Side-chain requirements for an antibody Fv against the mRNA interferase YafQ

A surface that mixes acidic and basic side chains with prolines and exposed backbone is a difficult one to bind, because each polar group removed from water needs a new partner, and a charge that suits one patch may repel the next. The bacterial mRNA interferase YafQ posed this problem for an antibody Fv. All structures and binding outcomes described here were predicted by a computational model, and none was measured experimentally.

The target sequence was: MALFKHVNELLVAGEQLPVKNRDHILTGNWKGHRECHIEPDWLLIYRVNEVEKEIEYVRMGSHSDLF

The starting Fv was: VH: QVQLPESGPRLVKPSETLSLTCSVSGESVSNIYYYWTWIRQHPGKGLEWIGNINHRGHTFYSPSLKTRLTISIDTSKNQFYLRLNSATAADTAVYYCARDINDLDSDGNWVVALDVWGQGTTVTVSS VL: DIVMTQSPLSLPVTPGEPASISCRSSQSLVDSDGDIDLDWYLQKPGQSPQLLIYLGSKRFSGVPDRFSGSGSGTYFTLKISRVEAEDVGVYYCMQSLYTPLTFGQGTKVEIK

This is the structural model for those sequences.
């Protein structure tokens, strides 16, 4: 499915993600990063570079892959 | 059968902290497909979503309550909690915990819905 | 915040007759996947709310087929094809597209 494409389009546009994507900041070792759901058990860890106006996609995987 | 009984003091004095516990049975609060939710219902009025928390402690809060609100989870006790500081009479309500599913249905559609609710507990904020 | 507005707020019914409740949202509830992020809940007298319809039109498990949901965009309808006495209570629509999740004011269905 093109769910990643939809999330990427919203992030690049600086728009809010829907509730189902559960977009939130990360803390601790991931400070400065965000996480959202592309599917219920498929997660995207990313970072926003405000200076360069870029979205940096760091990791992707299931809960068991990442945590 | 999944059950979500709410518990805590039924009378809270103004300016004190409103604190509630939801004790989950029949399901683990560590399940990755669920968010654990607080909702309240004011006397004679409709429903207000307060916020939720998942198994890793990630929270989403109603903006109107965010500055006074803490939701927390204890996976070892299979419980999640509501704290609302600086209570006022406007916080008088029936408080519900609920399970917010974040999973696919049988047709493969991504569902966000409150599929299981507790029985509710009345909290009165009064001197 | 997305504002949800229900009509009517009070709906007296006769058993066996159809009933219809509408809900409007202050913005479209169609998400980027094309899904309609709208639920319907029923709160029977003295009970907690229970899920009836999700994704605008899908019946939750155990919900009788006399309940149907329809609509898209900003206007939504819950219909009961033949009201039964057990259907009394307050019906709420809720949007699940953006935080905070918001409910309509409720529609009280009662036997007249």
């Amino acid at each position: 499915m093109a769910l990643f494409k939809h999330v990427n389009e919203l992030l690049v546009a600086g728009e809010q993600l829907p509730v189902k994507n559960r977009d939130h900041i990360l803390t601790g070792n991931w400070k400065g990063h965000r996480e959202c759901h592309i599917e219920p058990d498929w997660l995207l860890i990313y970072r926003v570079n405000e200076v360069e106006k870029e979205i940096e996609y760091v990791r992707m995987g299931s809960h068991s892959d990442l945590f | 059968q999944v059950q979500l009984p709410e518990s805590g003091p039924r009378l809270v004095k103004p300016s004190e902290t409103l604190s509630l516990t939801c004790s989950v049975s029949g399901e683990s609060v560590s399940n990755i497909y669920y968010y654990w939710t607080w909702i309240r219902q004011h006397p004679g009025k409709g429903l207000e979503w307060i916020g939720n928390i998942n198994h890793r402690g990630h929270t989403f809060y109603s903006p109107s309550l965010k500055t006074r609100l803490t939701i927390s989870i204890d996976t070892s006790k299979n419980q999640f909690y509501l704290r609302l500081n600086s209570a006022t009479a406007a916080d008088t309500a029936v408080y519900y915990c609920a399970r917010d599913i974040n999973d696919l249905d049988s047709d493969g559609n991504w569902v966000v819905a409150l599929d299981v609710w507790g029985q509710g507990t009345t909290v009165t904020v009064s001197s | 915040d997305i504002v949800m507005t229900q009509s009517p707020l009070s709906l007296p019914v006769t058993p066996g007759e159809p009933a219809s409740i509408s809900c409007r949202s202050s913005q479209s509830l169609v998400d980027s996947d094309g899904d309609i992020d709208l639920d319907w809940y029923l709160q029977k007298p003295g009970q907690s709310p229970q899920l009836l319809i999700y994704l605008g039109s899908k019946r939750f498990s155990g919900v009788p087929d006399r309940f149907s949901g329809s609509g898209s965009g900003t206007y939504f309808t819950l219909k009961i094809s033949r009201v039964e006495a057990e259907d009394v209570g307050v019906y709420y629509c809720m949007q699940s597209l953006y935080t905070p999740l918001t409910f309509g004011q409720g529609t009280k269905v009662e036997i007249k």

Binder residues carry the prefix H: or L: for the heavy or light chain, and target residues have none. Numbering is sequential along each chain. Each mutant was compared with the parent sequence, meaning the best design at that point, and its substitutions were kept only if it ranked better.

The first mutant combined H:F60Y with L:Y98R. H:Phe60 had rested on Arg22 and Asp23, and L:Tyr98 on Gln16, Leu17 and Pro18. The ranking was essentially unchanged. The new tyrosine hydrogen-bonded to His24 and the backbone of Arg22 and Asp23, while the arginine bonded to the backbone of Gln16 and Leu17 but left Pro18. Gains and losses may have cancelled.

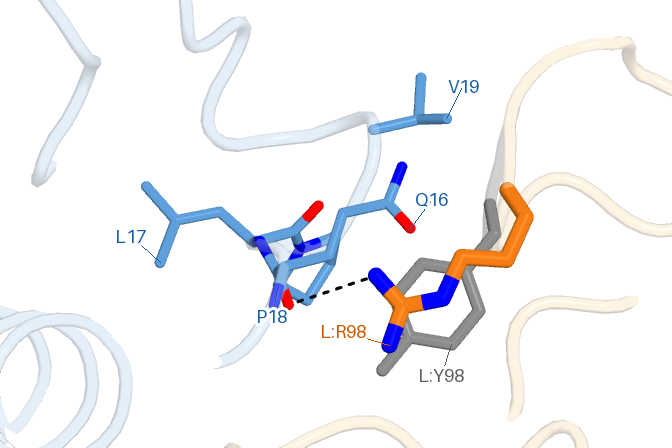
L:Y98R beside Gln16, Leu17 and Pro18, with the old side chain in gray, the new one in orange and target residues in blue. Throughout, dashed lines are the polar contacts of just the one model drawn; the description keeps to bonds found in a majority of the models.

H:I32M and H:Y33E changed an isoleucine that touched Asp41 and His63 and a tyrosine that lay against Pro40 and Asp41. This mutant ranked worse. Methionine kept the isoleucine's partners, but glutamate found no stable contact, probably because an acid is a poor replacement for a ring beside Asp41.

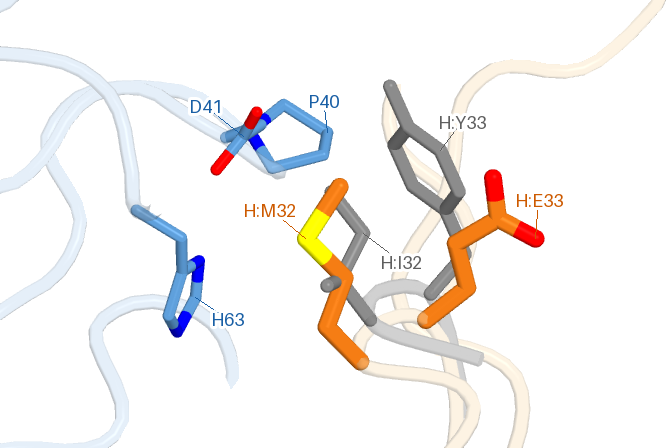
H:I32M and H:Y33E with Pro40, Asp41 and His63.

L:S32G removed a side chain that met His6, at a position whose backbone also bonded to that residue, and L:S96F enlarged one that grazed Val19. The mutant ranked level with the parent sequence. Glycine retained only marginal contact with His6, and phenylalanine added none with Val19, suggesting that neither serine was essential.

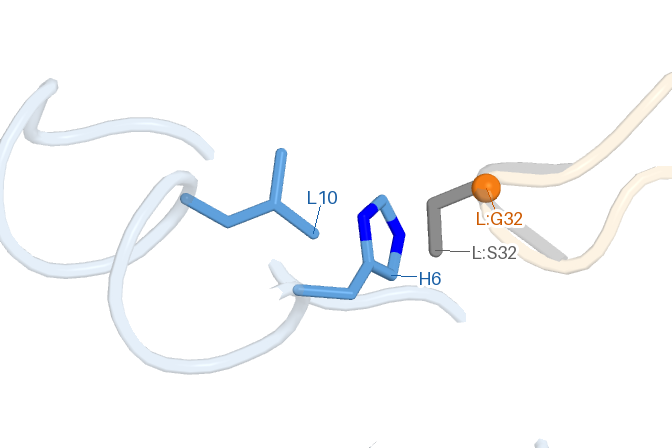
L:S32G near His6 and Leu10.

In the next mutant, H:D100N neutralized a salt-bridge partner of Arg22, and L:Y98S removed the ring covering Gln16 through Pro18. By the model, binding became far less likely. No reliable pose emerged, so the new contacts were unknown. Losing the charge pair, the aromatic surface or both could have been responsible.

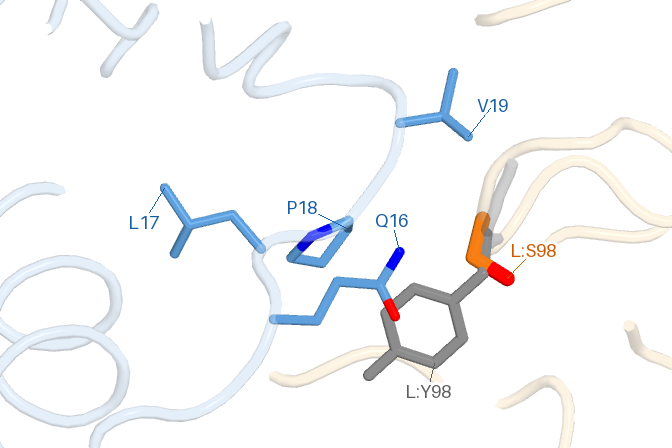
L:Y98S laid onto the parent sequence's pose, with Gln16, Leu17 and Pro18.

H:R56K was paired with H:W110M. The arginine had formed a salt bridge with Glu35 and touched Phe67, while the tryptophan had spanned Lys20 and His37 through Pro40. The pair ranked worse. Lysine lost the bridge and only brushed Phe67, whereas methionine kept every partner except His37, making the change at H:Arg56 the more plausible cause.

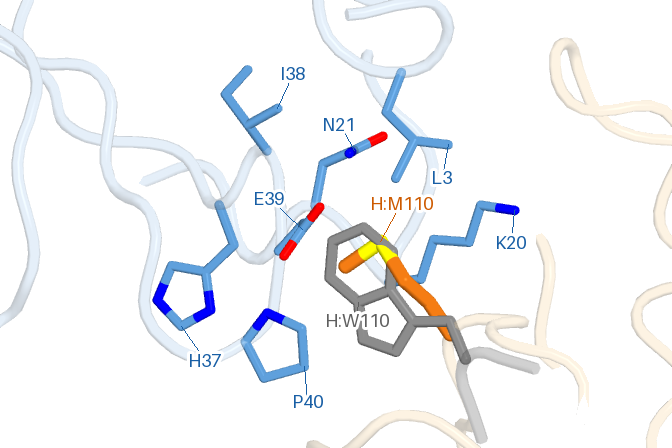
H:W110M among Lys20, His37, Ile38, Glu39 and Pro40.

The same tryptophan was replaced in H:W110Q, together with L:S96A at the fringe of Val19. Predicted binding was about as likely as before. Glutamine touched only Lys20 and Pro40, and alanine remained peripheral. Elsewhere, the H:Ile101 backbone bonded to Arg22 and H:Val112 reached Val19. The large ring therefore appeared replaceable.

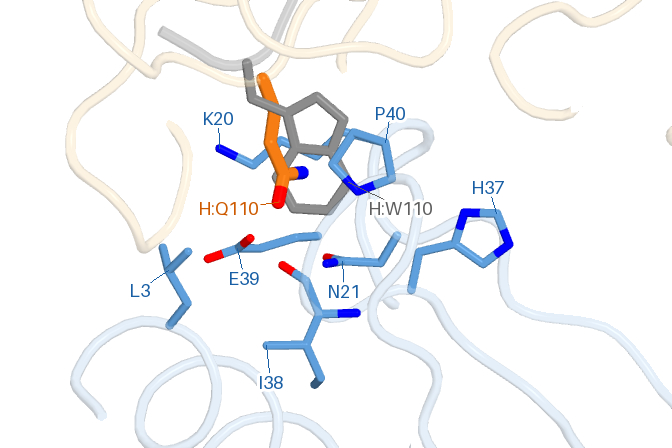
H:W110Q with Lys20 and His37 through Pro40.

H:F60Y, at the ring lying on Arg22 and Asp23, was then combined with L:T99L, where threonine had scarcely reached Gln16 and Val19. This mutant ranked better and became the parent sequence. Tyrosine bonded to the backbone of Arg22 and Asp23 and lay against Arg22 and His24, although H:His58 lost its bond to His24. Leucine settled against Val19. Satisfying exposed backbone and covering a nonpolar side chain may both have helped.

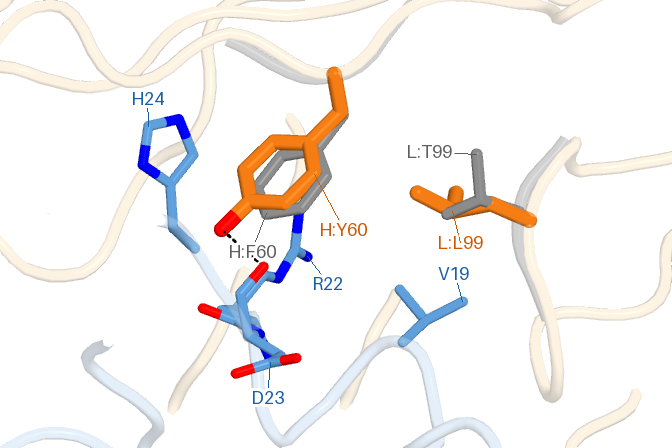
H:F60Y and L:T99L with Val19, Arg22, Asp23 and His24.

H:Y60I replaced that backbone-bonding tyrosine, and L:D31S removed an acid paired with Lys20. The result ranked worse. Isoleucine touched only Arg22, and serine hardly reached Lys20. Hydrogen bonds gained elsewhere, including that of H:His58 to His24, apparently did not make up for these losses.

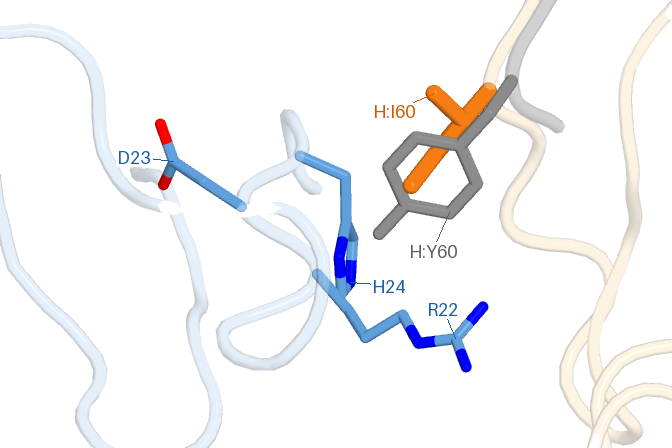
H:Y60I beside Arg22, Asp23 and His24.

H:L104Y altered a leucine resting on Pro40, while L:D37R reversed the charge of an aspartate with no persistent target contact. The model rated this mutant more likely to bind, and both substitutions were carried forward. Tyrosine kept Pro40 and added packing and a hydrogen bond with Glu39, a plausible source of the gain. The contacts suggested no benefit from the arginine, which sat near the like charge of Lys20, and L:Asp35 lost its salt bridge to that lysine.

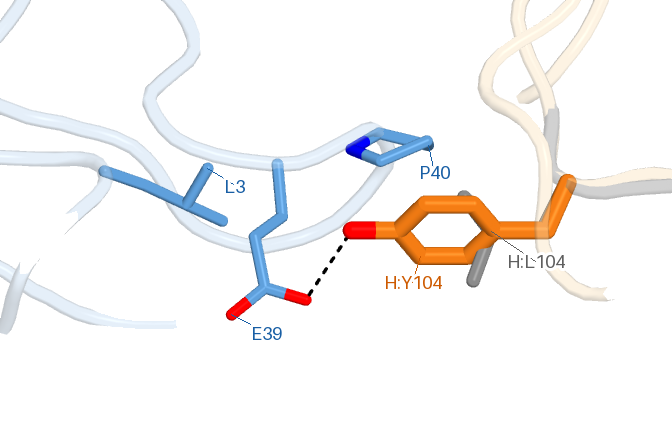
H:L104Y with Leu3, Glu39 and Pro40.

H:V112L and L:D33E each lengthened a side chain at Lys20. Valine had touched the lysine, and aspartate had paired with it while hydrogen-bonding to His6. The mutant ranked far worse. Leucine added Val19, and glutamate kept the salt bridge but lost His6. Other contacts with His37, His24 and Pro18 also disappeared, suggesting that the extra bulk displaced the wider interface.

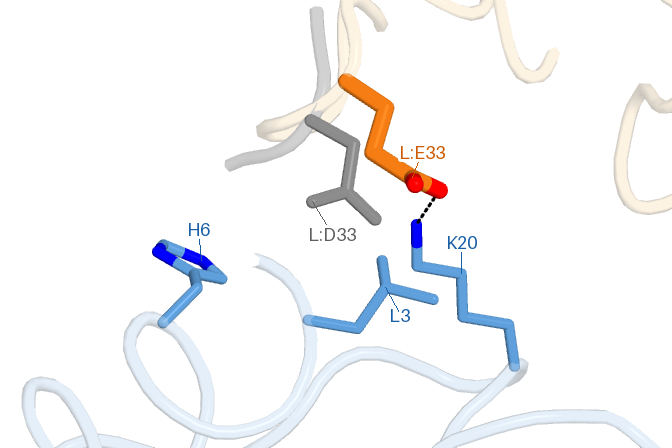
L:D33E beside Leu3, His6 and Lys20.

H:Y33G removed the ring on Pro40 and Asp41, and L:D33P replaced the aspartate linking His6 and Lys20. Binding was predicted to be less likely. Neither new residue held a lasting contact, as might be expected when glycine has no side chain to pack and proline has no charge to pair.

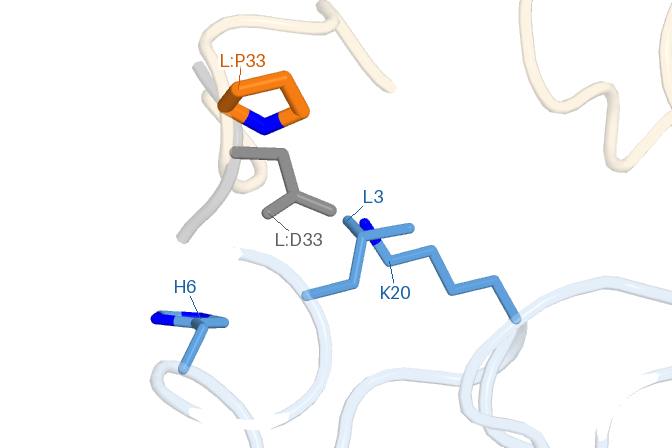
L:D33P with Leu3, His6 and Lys20.

H:N52D and H:S106D placed acids where asparagine had just reached Arg22 and serine had made no regular contact. The mutant ranked better and was adopted as the parent sequence. H:Asp52 formed a salt bridge with Arg22, joining H:Asp100 at a guanidinium group, which can serve several acceptors. This was the likelier explanation, since H:Asp106 remained unengaged, although the substitutions were not tested separately.

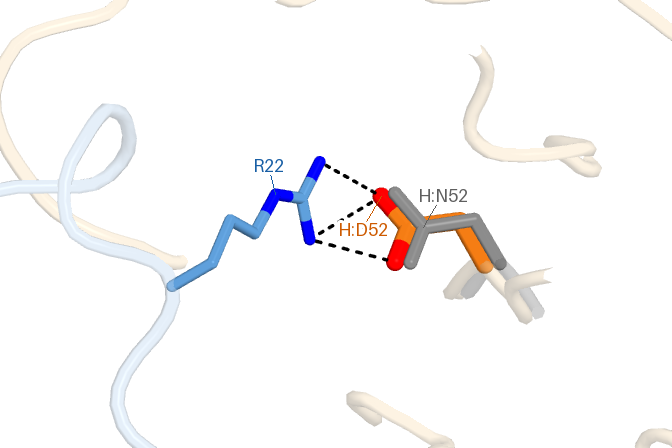
H:N52D beside Arg22.

H:I32V shortened the residue against Asp41 and His63, and L:Y98L replaced the ring along Gln16, Leu17 and Pro18. Together they ranked worse. Valine preserved its partners, but leucine reached only Gln16, which suggested that a branched side chain could not cover this stretch as the flat ring had.

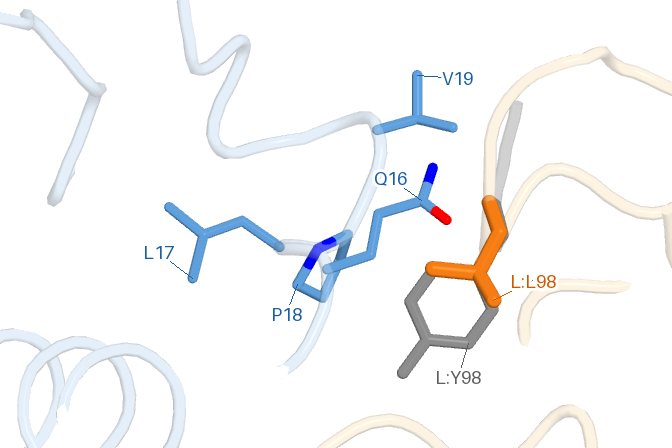
L:Y98L along Gln16 through Val19.

H:I32V, at the same Asp41 and His63 contact, was also combined with H:Y60L, where tyrosine had bonded to the Arg22 backbone and touched Arg22 and His24. This mutant was far less likely to bind, by the model. Valine again kept its partners, while leucine retained only packing with Arg22. Loss of the hydroxyl and ring probably mattered, though a cost from valine could not be excluded.

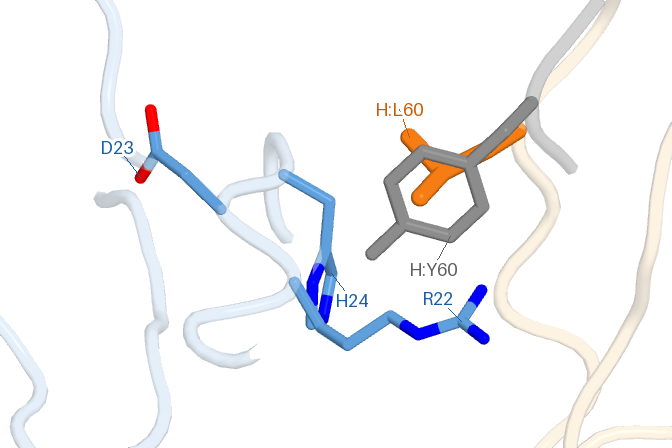
H:Y60L with Arg22, Asp23 and His24.

H:Y60Q and L:D33Y exchanged the tyrosine on Arg22 and His24 and the aspartate between His6 and Lys20. The ranking was far worse. Glutamine only skimmed Arg22 and Asp23. The light-chain tyrosine lay against Leu3, His6 and Lys20 and bonded to Asn21, but this seemingly could not offset the lost salt bridge and heavy-chain ring.

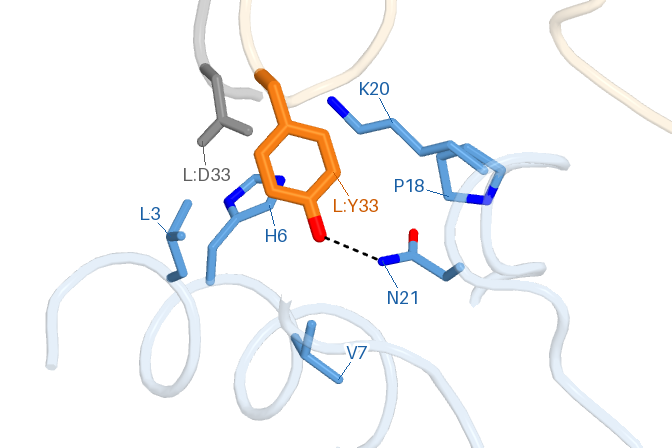
L:D33Y among Leu3, His6, Lys20 and Asn21.

L:S32E and L:S96L replaced the serines that met His6 and bordered Val19, respectively. The mutant ranked worse. Glutamate still touched His6, but lost the backbone hydrogen bond and approached Glu9, where repulsion was a likely penalty. Leucine stayed at the margin of Val19.

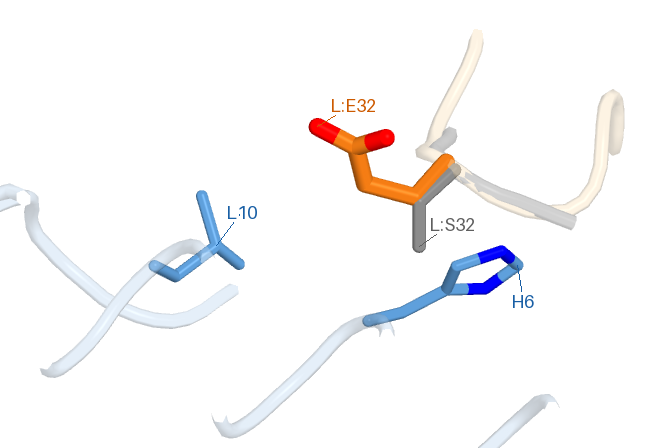
L:S32E near His6 and Leu10.

H:I32S changed the isoleucine on Asp41 and His63, and H:N102T changed an asparagine bonded to the Lys20 backbone. The model judged binding less likely. Serine kept only His63, and threonine lost the bond and merely grazed Pro40. Both replacements may have been too short for the original contacts.

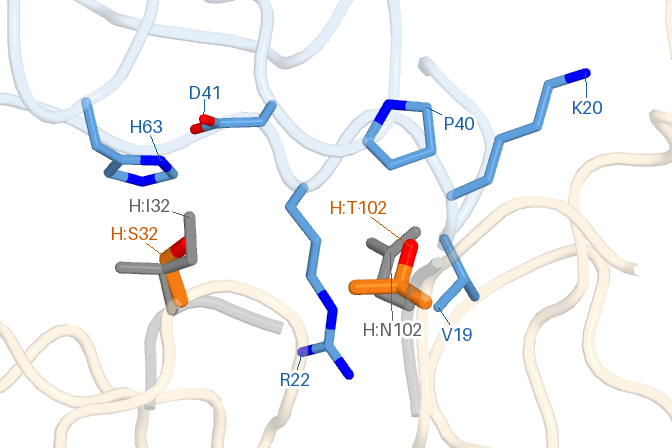
H:I32S and H:N102T with Lys20, Pro40, Asp41 and His63.

H:H55D replaced a histidine at the edge of His63, and L:L97D replaced a leucine that touched Pro18 and shared a backbone hydrogen bond with Val19. The ranking hardly moved. H:Asp55 made no stable contact, and L:Asp97 lost Pro18 but kept the bond to Val19. That bond requires no particular side chain, which may explain the tolerance.

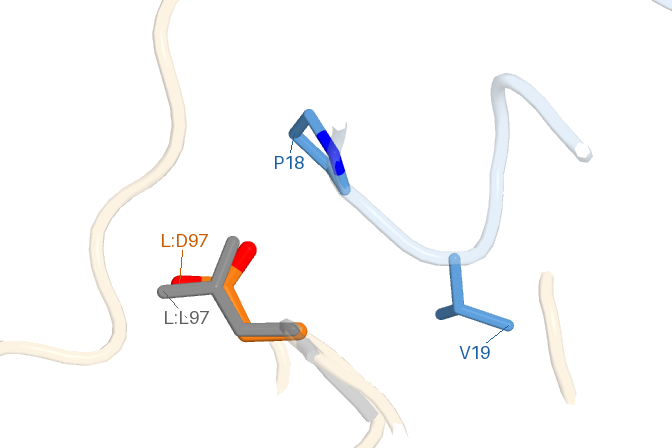
L:L97D beside Pro18 and Val19.

The best design overall carried H:N52D, H:F60Y, H:L104Y, H:S106D, L:D37R and L:T99L. It ranked far better than the starting Fv, and its interface was predicted with confidence.

Its sequence was: VH: QVQLPESGPRLVKPSETLSLTCSVSGESVSNIYYYWTWIRQHPGKGLEWIGDINHRGHTYYSPSLKTRLTISIDTSKNQFYLRLNSATAADTAVYYCARDINDYDDDGNWVVALDVWGQGTTVTVSS VL: DIVMTQSPLSLPVTPGEPASISCRSSQSLVDSDGDIRLDWYLQKPGQSPQLLIYLGSKRFSGVPDRFSGSGSGTYFTLKISRVEAEDVGVYYCMQSLYLPLTFGQGTKVEIK

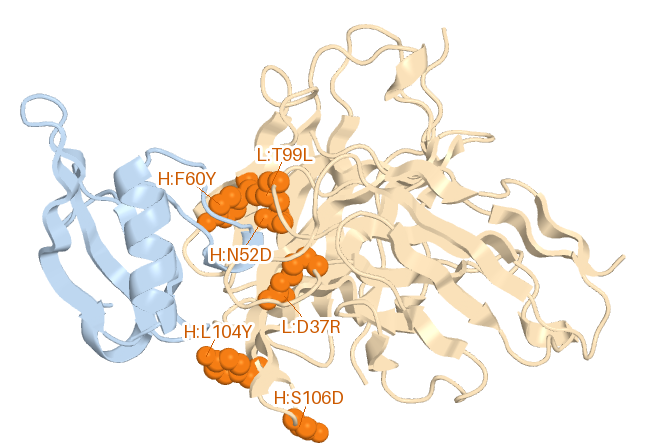
The final complex, with YafQ in pale blue, the Fv in pale orange and side chains that differ from the start as orange spheres.

Taken together, the predictions favored aspartates around the target's basic residues, with H:Asp52 and H:Asp100 at Arg22 and L:Asp31 and L:Asp33 at Lys20, complemented by H:Arg56 at Glu35. They also favored tyrosines where a ring could pack, sometimes with a hydrogen bond: H:Tyr60 on Arg22 and His24, H:Tyr104 on Glu39 and Pro40, H:Tyr33 on Pro40 and Asp41, and L:Tyr98 along Gln16 through Pro18. Nonpolar contacts from H:Ile32 and L:Leu99, and the bond from H:Asn102 to the Lys20 backbone, completed the preferred pattern. H:Trp110 and L:Leu97 each tolerated a polar replacement.

Because substitutions came in pairs, these individual assignments remained inferences. Within that limit, the predictions favored avoiding nonaromatic replacements for H:Tyr60 or H:Tyr33, extra bulk or the loss of the contacting aspartates around Lys20, and an acid next to Glu9.